The target is an Imm74 family immunity protein from Bacillales.

Target sequence: MKIIGTSSYIKIQDFVGKSMIIEGEMIVNGFVAYKSSMTHWEEPNRHIIVSDEDRERLIKAVVEESKNKGFSIEFE

Starting minibinder sequence: MSVKEQAKEALKYVPKKREELRKNLTDEDLREAAKAEKILRANGIDVSGLEMEITGNLEPQIDAILKLIELVEKLDN

Predicted complex (target, then binder):
């Protein structure tokens, strides 16, 4: 999983190639992401519903990947 | 107030030199950068050029701040 971002958002891509922008704020060597912003996949997949199960699965994958890279991503 | 002026106000206490940021990067510096960036995004200004790969290295975070400051300075009033 590749995670890119700016001071105000991160962008993640799942294993099938769908991407999502997640709002938040950068902190020193970390990012605080807002779960409430996990509402839509980016085009061309905006029509696919983001279920609660999808959200939880993505959160776990992002947190695990960030630990592997030594970068703290927390969700609130 | 213009978009440029609003973003500059949000950034006014953020160090503008790489050496200062390396010495003492703080959560507040990054929060102020996020605030300025959100102002730009809310006004339709593209910030995708500030995107960085997330790593365990502070240099990309410092680069993001410095690039944001430069972007804001290039804005029209």
């Amino acid at each position: 999983m590749k995670i890119i971002g700016t001071s105000s958002y991160i962008k993640i891509q799942d294993f099938v190639g769908k991407s999502m922008i997640i709002e938040g704020e950068m902190i020193v060597n970390g990012f605080v992401a807002y779960k409430s912003s996990m509402t839509h996949w980016e085009e061309p997949n905006r029509h696919i519903i983001v279920s609660d199960e999808d959200r939880e699965r993505l959160i776990k994958a992002v947190v695990e990947e960030s630990k592997n890279k030594g970068f703290s991503i927390e969700f609130e | 107030m213009s978009v440029k002026e609003q973003a500059k106000e949000a950034l006014k206490y953020v160090p503008k030199k790489r050496e200062e940021l390396r010495k003492n990067l703080t959560d507040e510096d990054l929060r102020e950068a996020a605030k300025a960036e959100k102002i730009l995004r809310a006004n339709g200004i593209d910030v995708s050029g500030l995107e960085m790969e997330i790593t365990g290295n502070l240099e990309p975070q410092i680069d993001a701040i410095l690039k944001l400051i430069e972007l804001v300075e290039k804005l029209d009033n």

Every structure and every effect on binding described here comes from computation, not from experiment.

## Trial 1: positions 51 and 57

Carrying glutamate 51 to tyrosine and asparagine 57 to arginine, the binder is predicted to bind about as well as the starting design, which remains the running best. In a binder loop, Tyr51 gives up a salt bridge to target Lys11 but packs against it and keeps the hydrogen bond to target Tyr9, plausibly an even trade. Either residue at position 57 only grazes target Asn29.

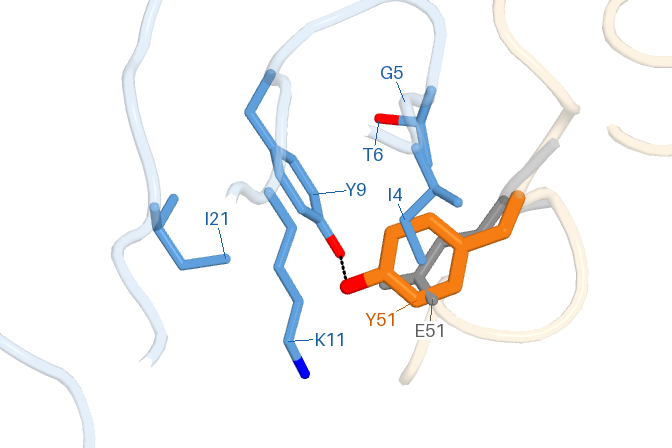
Glutamate 51 to tyrosine, with the old side chain gray, the new one orange, and target residues including Ile4, Tyr9 and Lys11 blue. Dashes in these pictures mark polar contacts in a single prediction; the description keeps to bonds found in a majority of the models.

## Trial 2: positions 37 and 51

If glutamate 37 to asparagine and glutamate 51 to aspartate are introduced, predicted binding roughly matches the running best, which is retained. Asp51 preserves the bonds to target Tyr9 and Lys11. On binder helix 3, the shorter Asn37 loses hydrogen bonds to target Thr6 and Ser7 but keeps one to Ser8, suggesting that part of this network is dispensable.

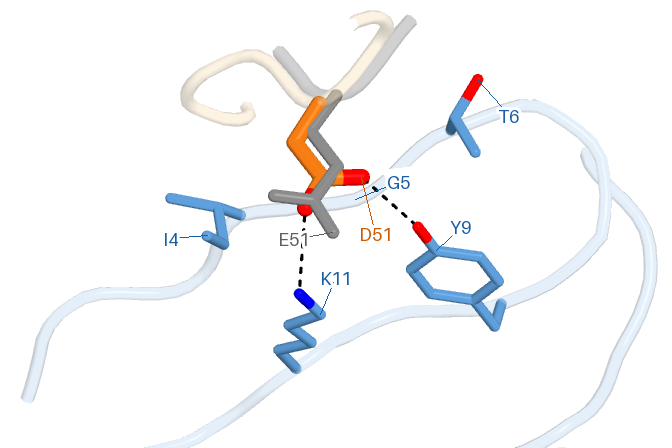
Glutamate 51 to aspartate, beside target Ile4, Tyr9 and Lys11.

## Trial 3: positions 30 and 58

The variant with leucine 30 to lysine and leucine 58 to asparagine is a weaker predicted binder than the running best and is discarded. Lys30 still lies against target Met26, Ile27 and Val28. On binder helix 4, however, Asn58 loses contact with target Asn29, and Gln61 loses its hydrogen bonds to the target backbone. Loosening of this helix may explain the decline.

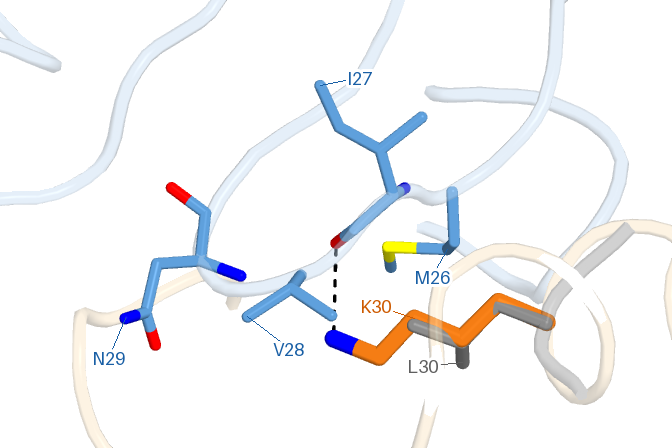
Leucine 30 to lysine, with target Met26 through Asn29.

## Trial 4: positions 51 and 56

In this binder, glutamate 51 to aspartate with glycine 56 to glutamate greatly reduces predicted binding, and neither is kept. Asp51 now lacks the salt bridge to target Lys11, while Glu56 exchanges a backbone hydrogen bond with target Lys69 for contact with Gly70. Because Asp51 is tolerated in trial 2, suspicion falls on position 56, where the loop may need glycine's small size or flexibility.

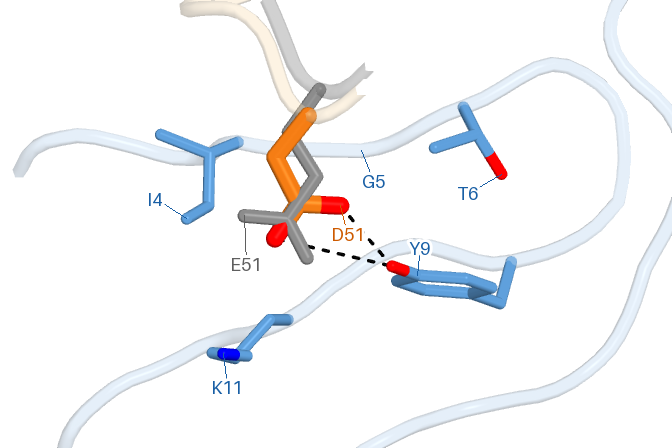
Glutamate 51 to aspartate, near target Thr6, Tyr9 and Lys11.

## Trial 5: positions 30 and 34

Following leucine 30 to tyrosine and alanine 34 to leucine, the complex shows essentially unchanged predicted binding, so the running best stands. Tyr30 covers the same hydrophobic target stretch, Met26 to Val28, and Leu34 reaches beyond target Ser7 to Ser8 and Glu25. Binder helix 3 appears to accommodate the bulk without profiting from it.

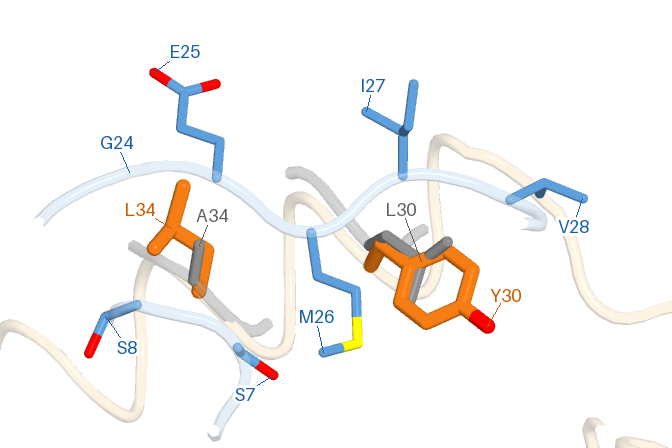
Leucine 30 to tyrosine and alanine 34 to leucine, with target Ser7, Ser8 and Gly24 through Val28.

## Trial 6: positions 27 and 54

Aspartate 27 to tyrosine with isoleucine 54 to asparagine counts as a predicted loss for binding and is dropped. Tyr27 forfeits a hydrogen bond to the backbone of target Val28. Asn54 still touches target Phe71 but loses the packing on Ile3 and Ile4 and the backbone pairing with Ile3. A polar amide probably suits this hydrophobic patch poorly, although either mutation could be responsible.

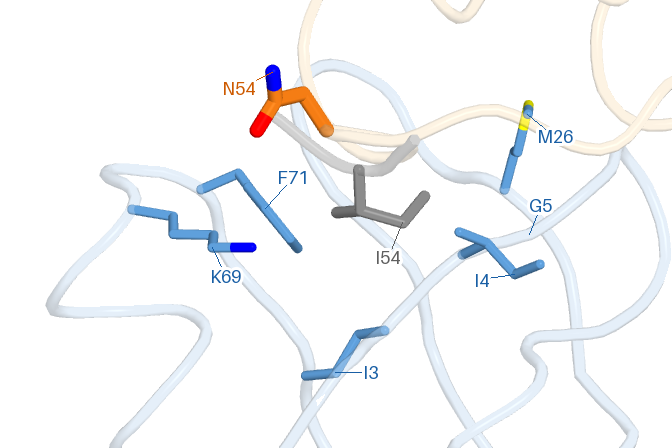
Isoleucine 54 to asparagine, among target Ile3, Ile4 and Phe71.

## Trial 7: positions 30 and 51

Carrying leucine 30 to lysine and glutamate 51 to glycine, the binder is severely impaired in predicted binding and is rejected. It cannot be placed reliably on the target, so its contacts are unknown. Glycine removes the side chain that engages target Tyr9 and Lys11, while lysine brings charge to a hydrophobic contact, and both may contribute.

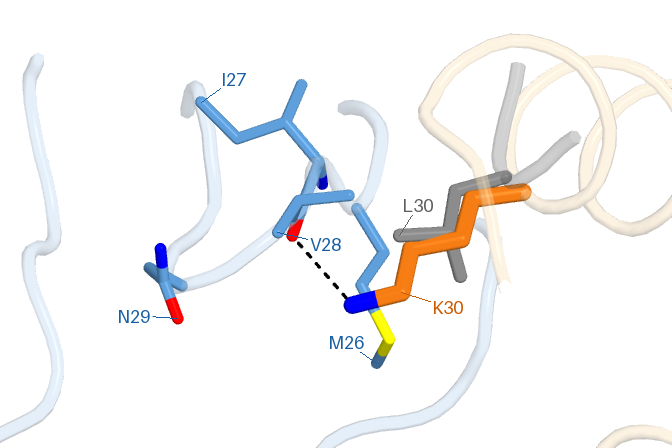
Leucine 30 to lysine, shown with target Met26, Ile27 and Val28.

## Trial 8: positions 30 and 31

If leucine 30 to tyrosine is paired with arginine 31 to asparagine, the running best is about equalled in predicted binding and stays in place. Tyr30 again preserves leucine's packing. Asn31 adds a hydrogen bond to target Glu25, which arginine only brushes, but binder Lys38 and Gln61 lose bonds to the target backbone, perhaps offsetting it.

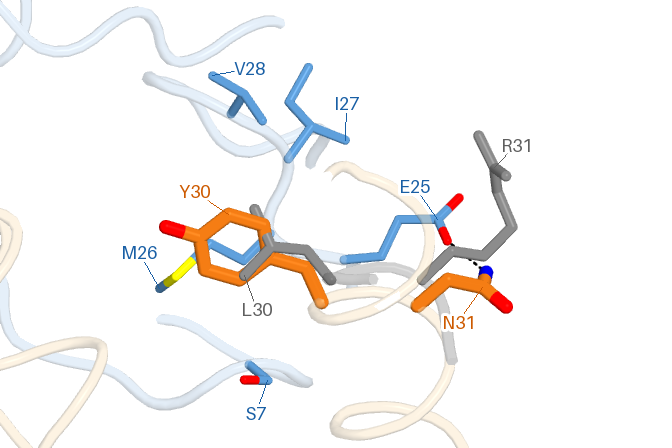
Leucine 30 to tyrosine and arginine 31 to asparagine, with target Glu25 through Val28.

## Trial 9: positions 51 and 58

Built from the running best, the variant with glutamate 51 to isoleucine and leucine 58 to valine is predicted to bind more weakly and is set aside. Ile51 touches only target Ile4 and has no polar group for Tyr9 or Lys11. The shorter Val58 scarcely reaches target Asn29. The two costs cannot be separated here.

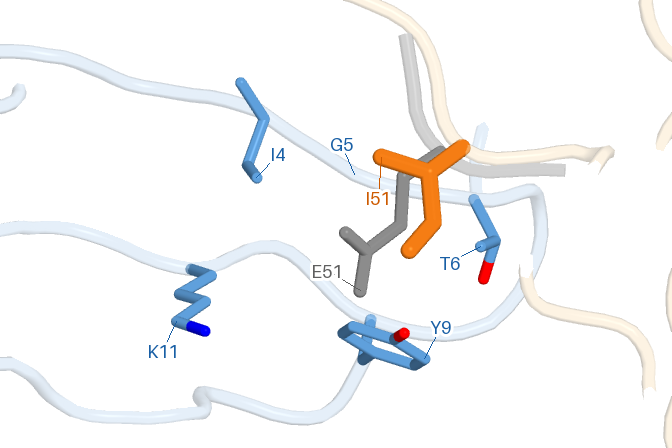
Glutamate 51 to isoleucine, beside target Ile4, Tyr9 and Lys11.

## Trial 10: positions 30 and 51

In this binder, leucine 30 to proline with glutamate 51 to methionine sharply reduces predicted binding, and both are discarded. No dependable model of the complex emerges. On chemical grounds, proline may distort binder helix 3, and methionine cannot reproduce glutamate's salt bridge to target Lys11.

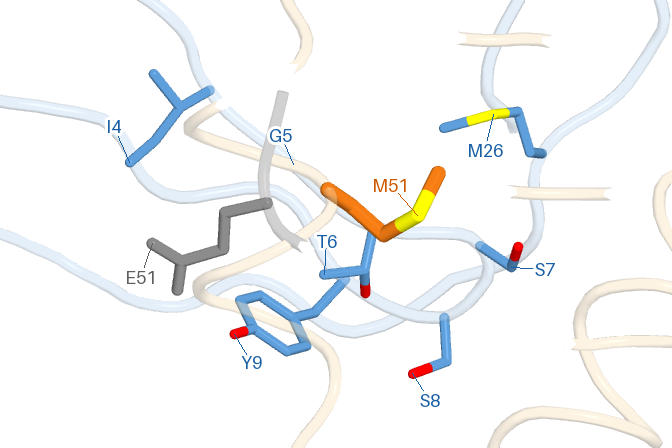
Glutamate 51 to methionine, with the variant laid onto the earlier design's pose near target Ile4, Thr6 and Tyr9.

## Trial 11: positions 37 and 58

Following glutamate 37 to lysine and leucine 58 to tyrosine, predicted binding is greatly impaired, and the running best is unchanged. The variant's placement is too uncertain to assign contacts. Lysine cannot accept the hydrogen bonds that binder Glu37 receives from target Thr6, Ser7 and Ser8, a plausible cause, although Tyr58 may share responsibility.

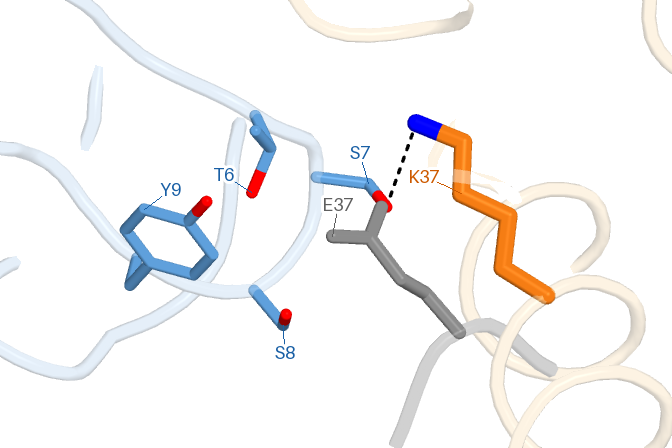
Glutamate 37 to lysine, with target Thr6 through Tyr9.

## Trial 12: positions 34 and 58

Alanine 34 to valine with leucine 58 to phenylalanine is roughly neutral for predicted binding and is not adopted. Val34 adds contact with target Glu25, and Phe58 spans target Val28 and Asn29. As in trial 5, larger hydrophobic side chains touch more of the target without evident benefit.

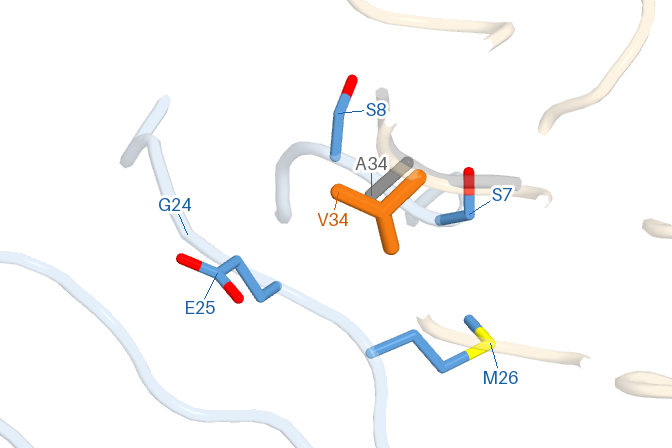
Alanine 34 to valine, near target Ser7, Ser8 and Glu25.

## Trial 13: positions 34 and 52

Carrying alanine 34 to asparagine and methionine 52 to histidine, the binder is improved in predicted binding and becomes the running best. Where alanine merely rests on target Ser7, Asn34 hydrogen bonds to the backbone of target Ser7 and Gly24. An amide both donates and accepts, which probably suits this polar site. His52 keeps the backbone pairing with target Gly5 and adds a side-chain bond to it, so either mutation may contribute.

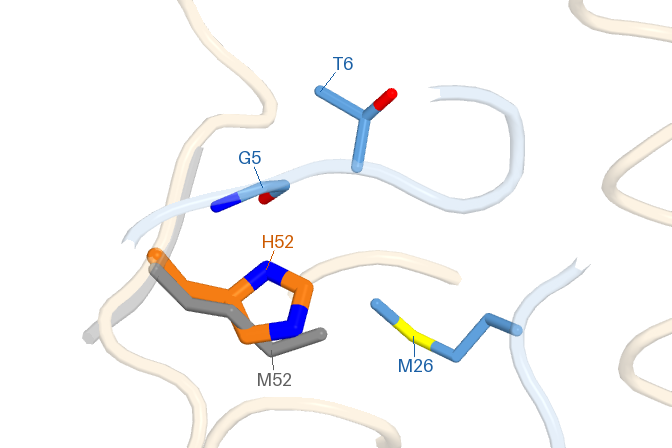
Methionine 52 to histidine, with target Gly5, Thr6 and Met26.

## Trial 14: positions 52 and 55

If histidine 52 to methionine and threonine 55 to serine follow, the running best is outperformed in predicted binding, and this variant replaces it. Restored Met52 keeps only the backbone pairing with target Gly5. Ser55, like threonine, hardly meets the target, but binder Ile54 gains packing on target Lys69 and binder Gly56 forms a backbone hydrogen bond with it. The smaller serine may let the loop settle, though its effect is not isolated.

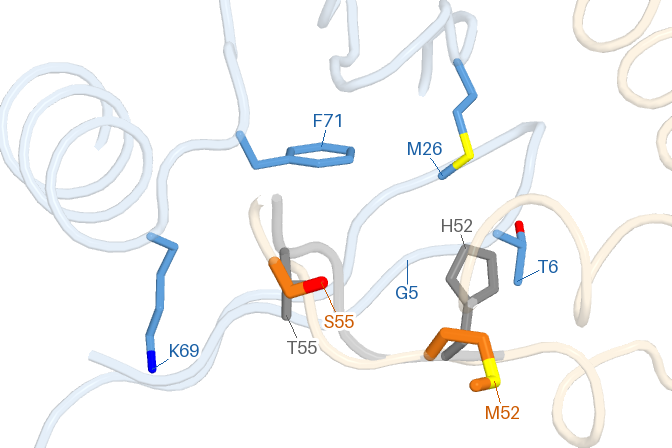
Histidine 52 to methionine and threonine 55 to serine, with target Gly5, Met26, Lys69 and Phe71.

## Trial 15: positions 57 and 61

The variant with asparagine 57 to aspartate and glutamine 61 to lysine is predicted to bind neither clearly better nor worse than the running best and is not kept. Asp57 makes no lasting contact, while Lys61 bonds to the backbone of target Val28 instead of Ile27 and Asn29. Target Lys69 loses binder Ile54 and Gly56 but gains a salt bridge with binder Glu53, exchanges that seem to balance.

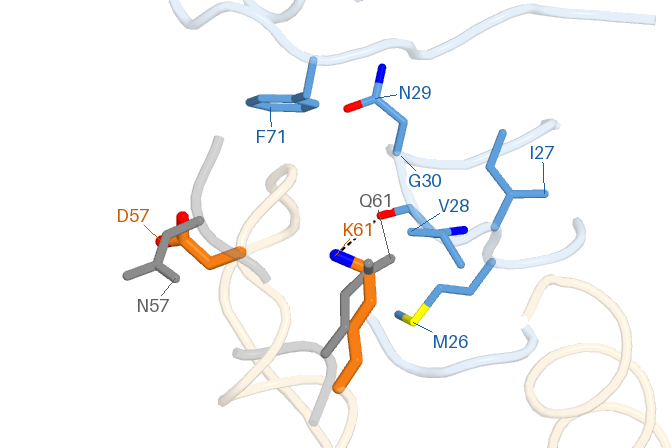
Glutamine 61 to lysine and asparagine 57 to aspartate, with target Met26 through Gly30.

## Trial 16: positions 34 and 55

In this binder, asparagine 34 to aspartate with serine 55 to glutamine greatly reduces predicted binding, and the pair is rejected. Asp34 loses the hydrogen bonds to target Ser7 and Gly24 and places a negative charge beside target Glu25. Since Gln55 remains peripheral, repulsion and the missing amide donor are the likelier explanation.

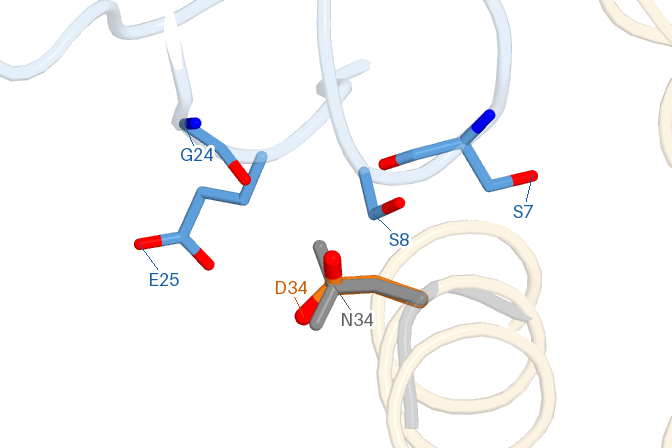
Asparagine 34 to aspartate, among target Ser7, Ser8, Gly24 and Glu25.

## Trial 17: positions 50 and 58

Leucine 50 to arginine with leucine 58 to valine amounts to a large predicted loss for binding and is discarded. Val58 largely withdraws from target Val28 and Asn29, while loop residue Arg50, like leucine, only skims target Gly5 and Thr6. These modest contact changes do not explain the size of the decline.

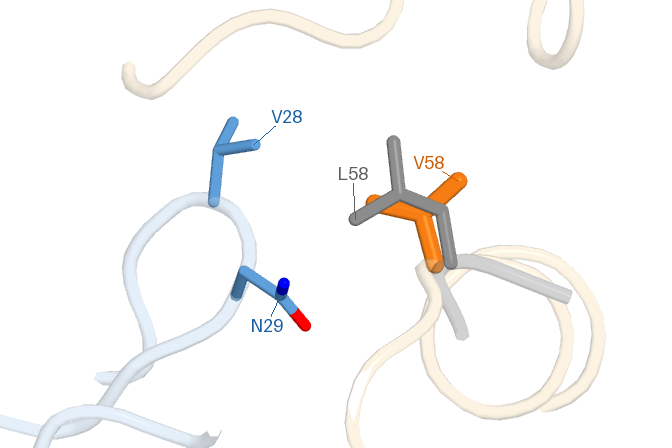
Leucine 58 to valine, beside target Val28 and Asn29.

## The design and its interface

The overall best design comes from trial 14. It differs from the start only by alanine 34 to asparagine and threonine 55 to serine, yet it is predicted to bind far better, with a confidently modelled interface.

Final sequence: MSVKEQAKEALKYVPKKREELRKNLTDEDLREANKAEKILRANGIDVSGLEMEISGNLEPQIDAILKLIELVEKLDN

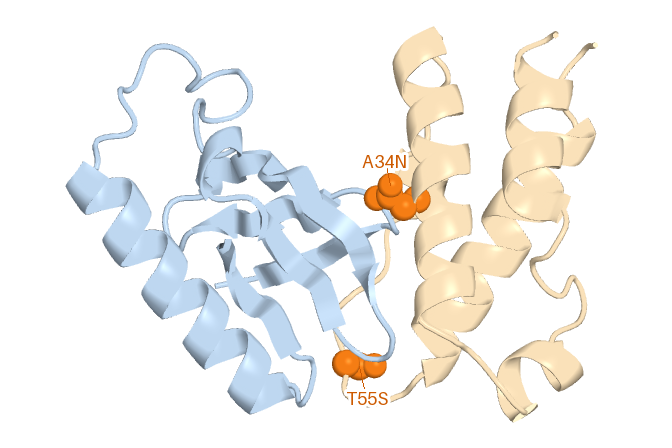
The whole final complex, with the target pale blue, the binder pale orange and the side chains that differ from the start as orange spheres.

The predictions favor a binder whose helix 3 offers polar side chains to the target's Thr6 to Tyr9 segment: a neutral amide at 34, a hydrogen bond acceptor at 37, and Arg41, which is never varied and also pairs with target Glu23. Against target Met26 to Asn29, they favor hydrophobic packing from leucine or tyrosine at binder position 30 and leucine or phenylalanine at 58, alongside hydrogen bonds from binder Asp27 and Gln61. The binder loop pairs its backbone with the target at positions 52, 54 and 56. It fares best with a hydrogen bond partner for target Tyr9 at 51, isoleucine at 54, serine at 55 and glycine at 56.

Because the mutations come in pairs, individual liabilities remain inferences. With that caveat, the predictions favor avoiding negative charge at binder position 34, lysine at 30 or 37, proline at 30, arginine at 50, glycine or nonpolar residues at 51, a polar residue at 54, glutamate at 56, and side chains smaller than leucine at 58.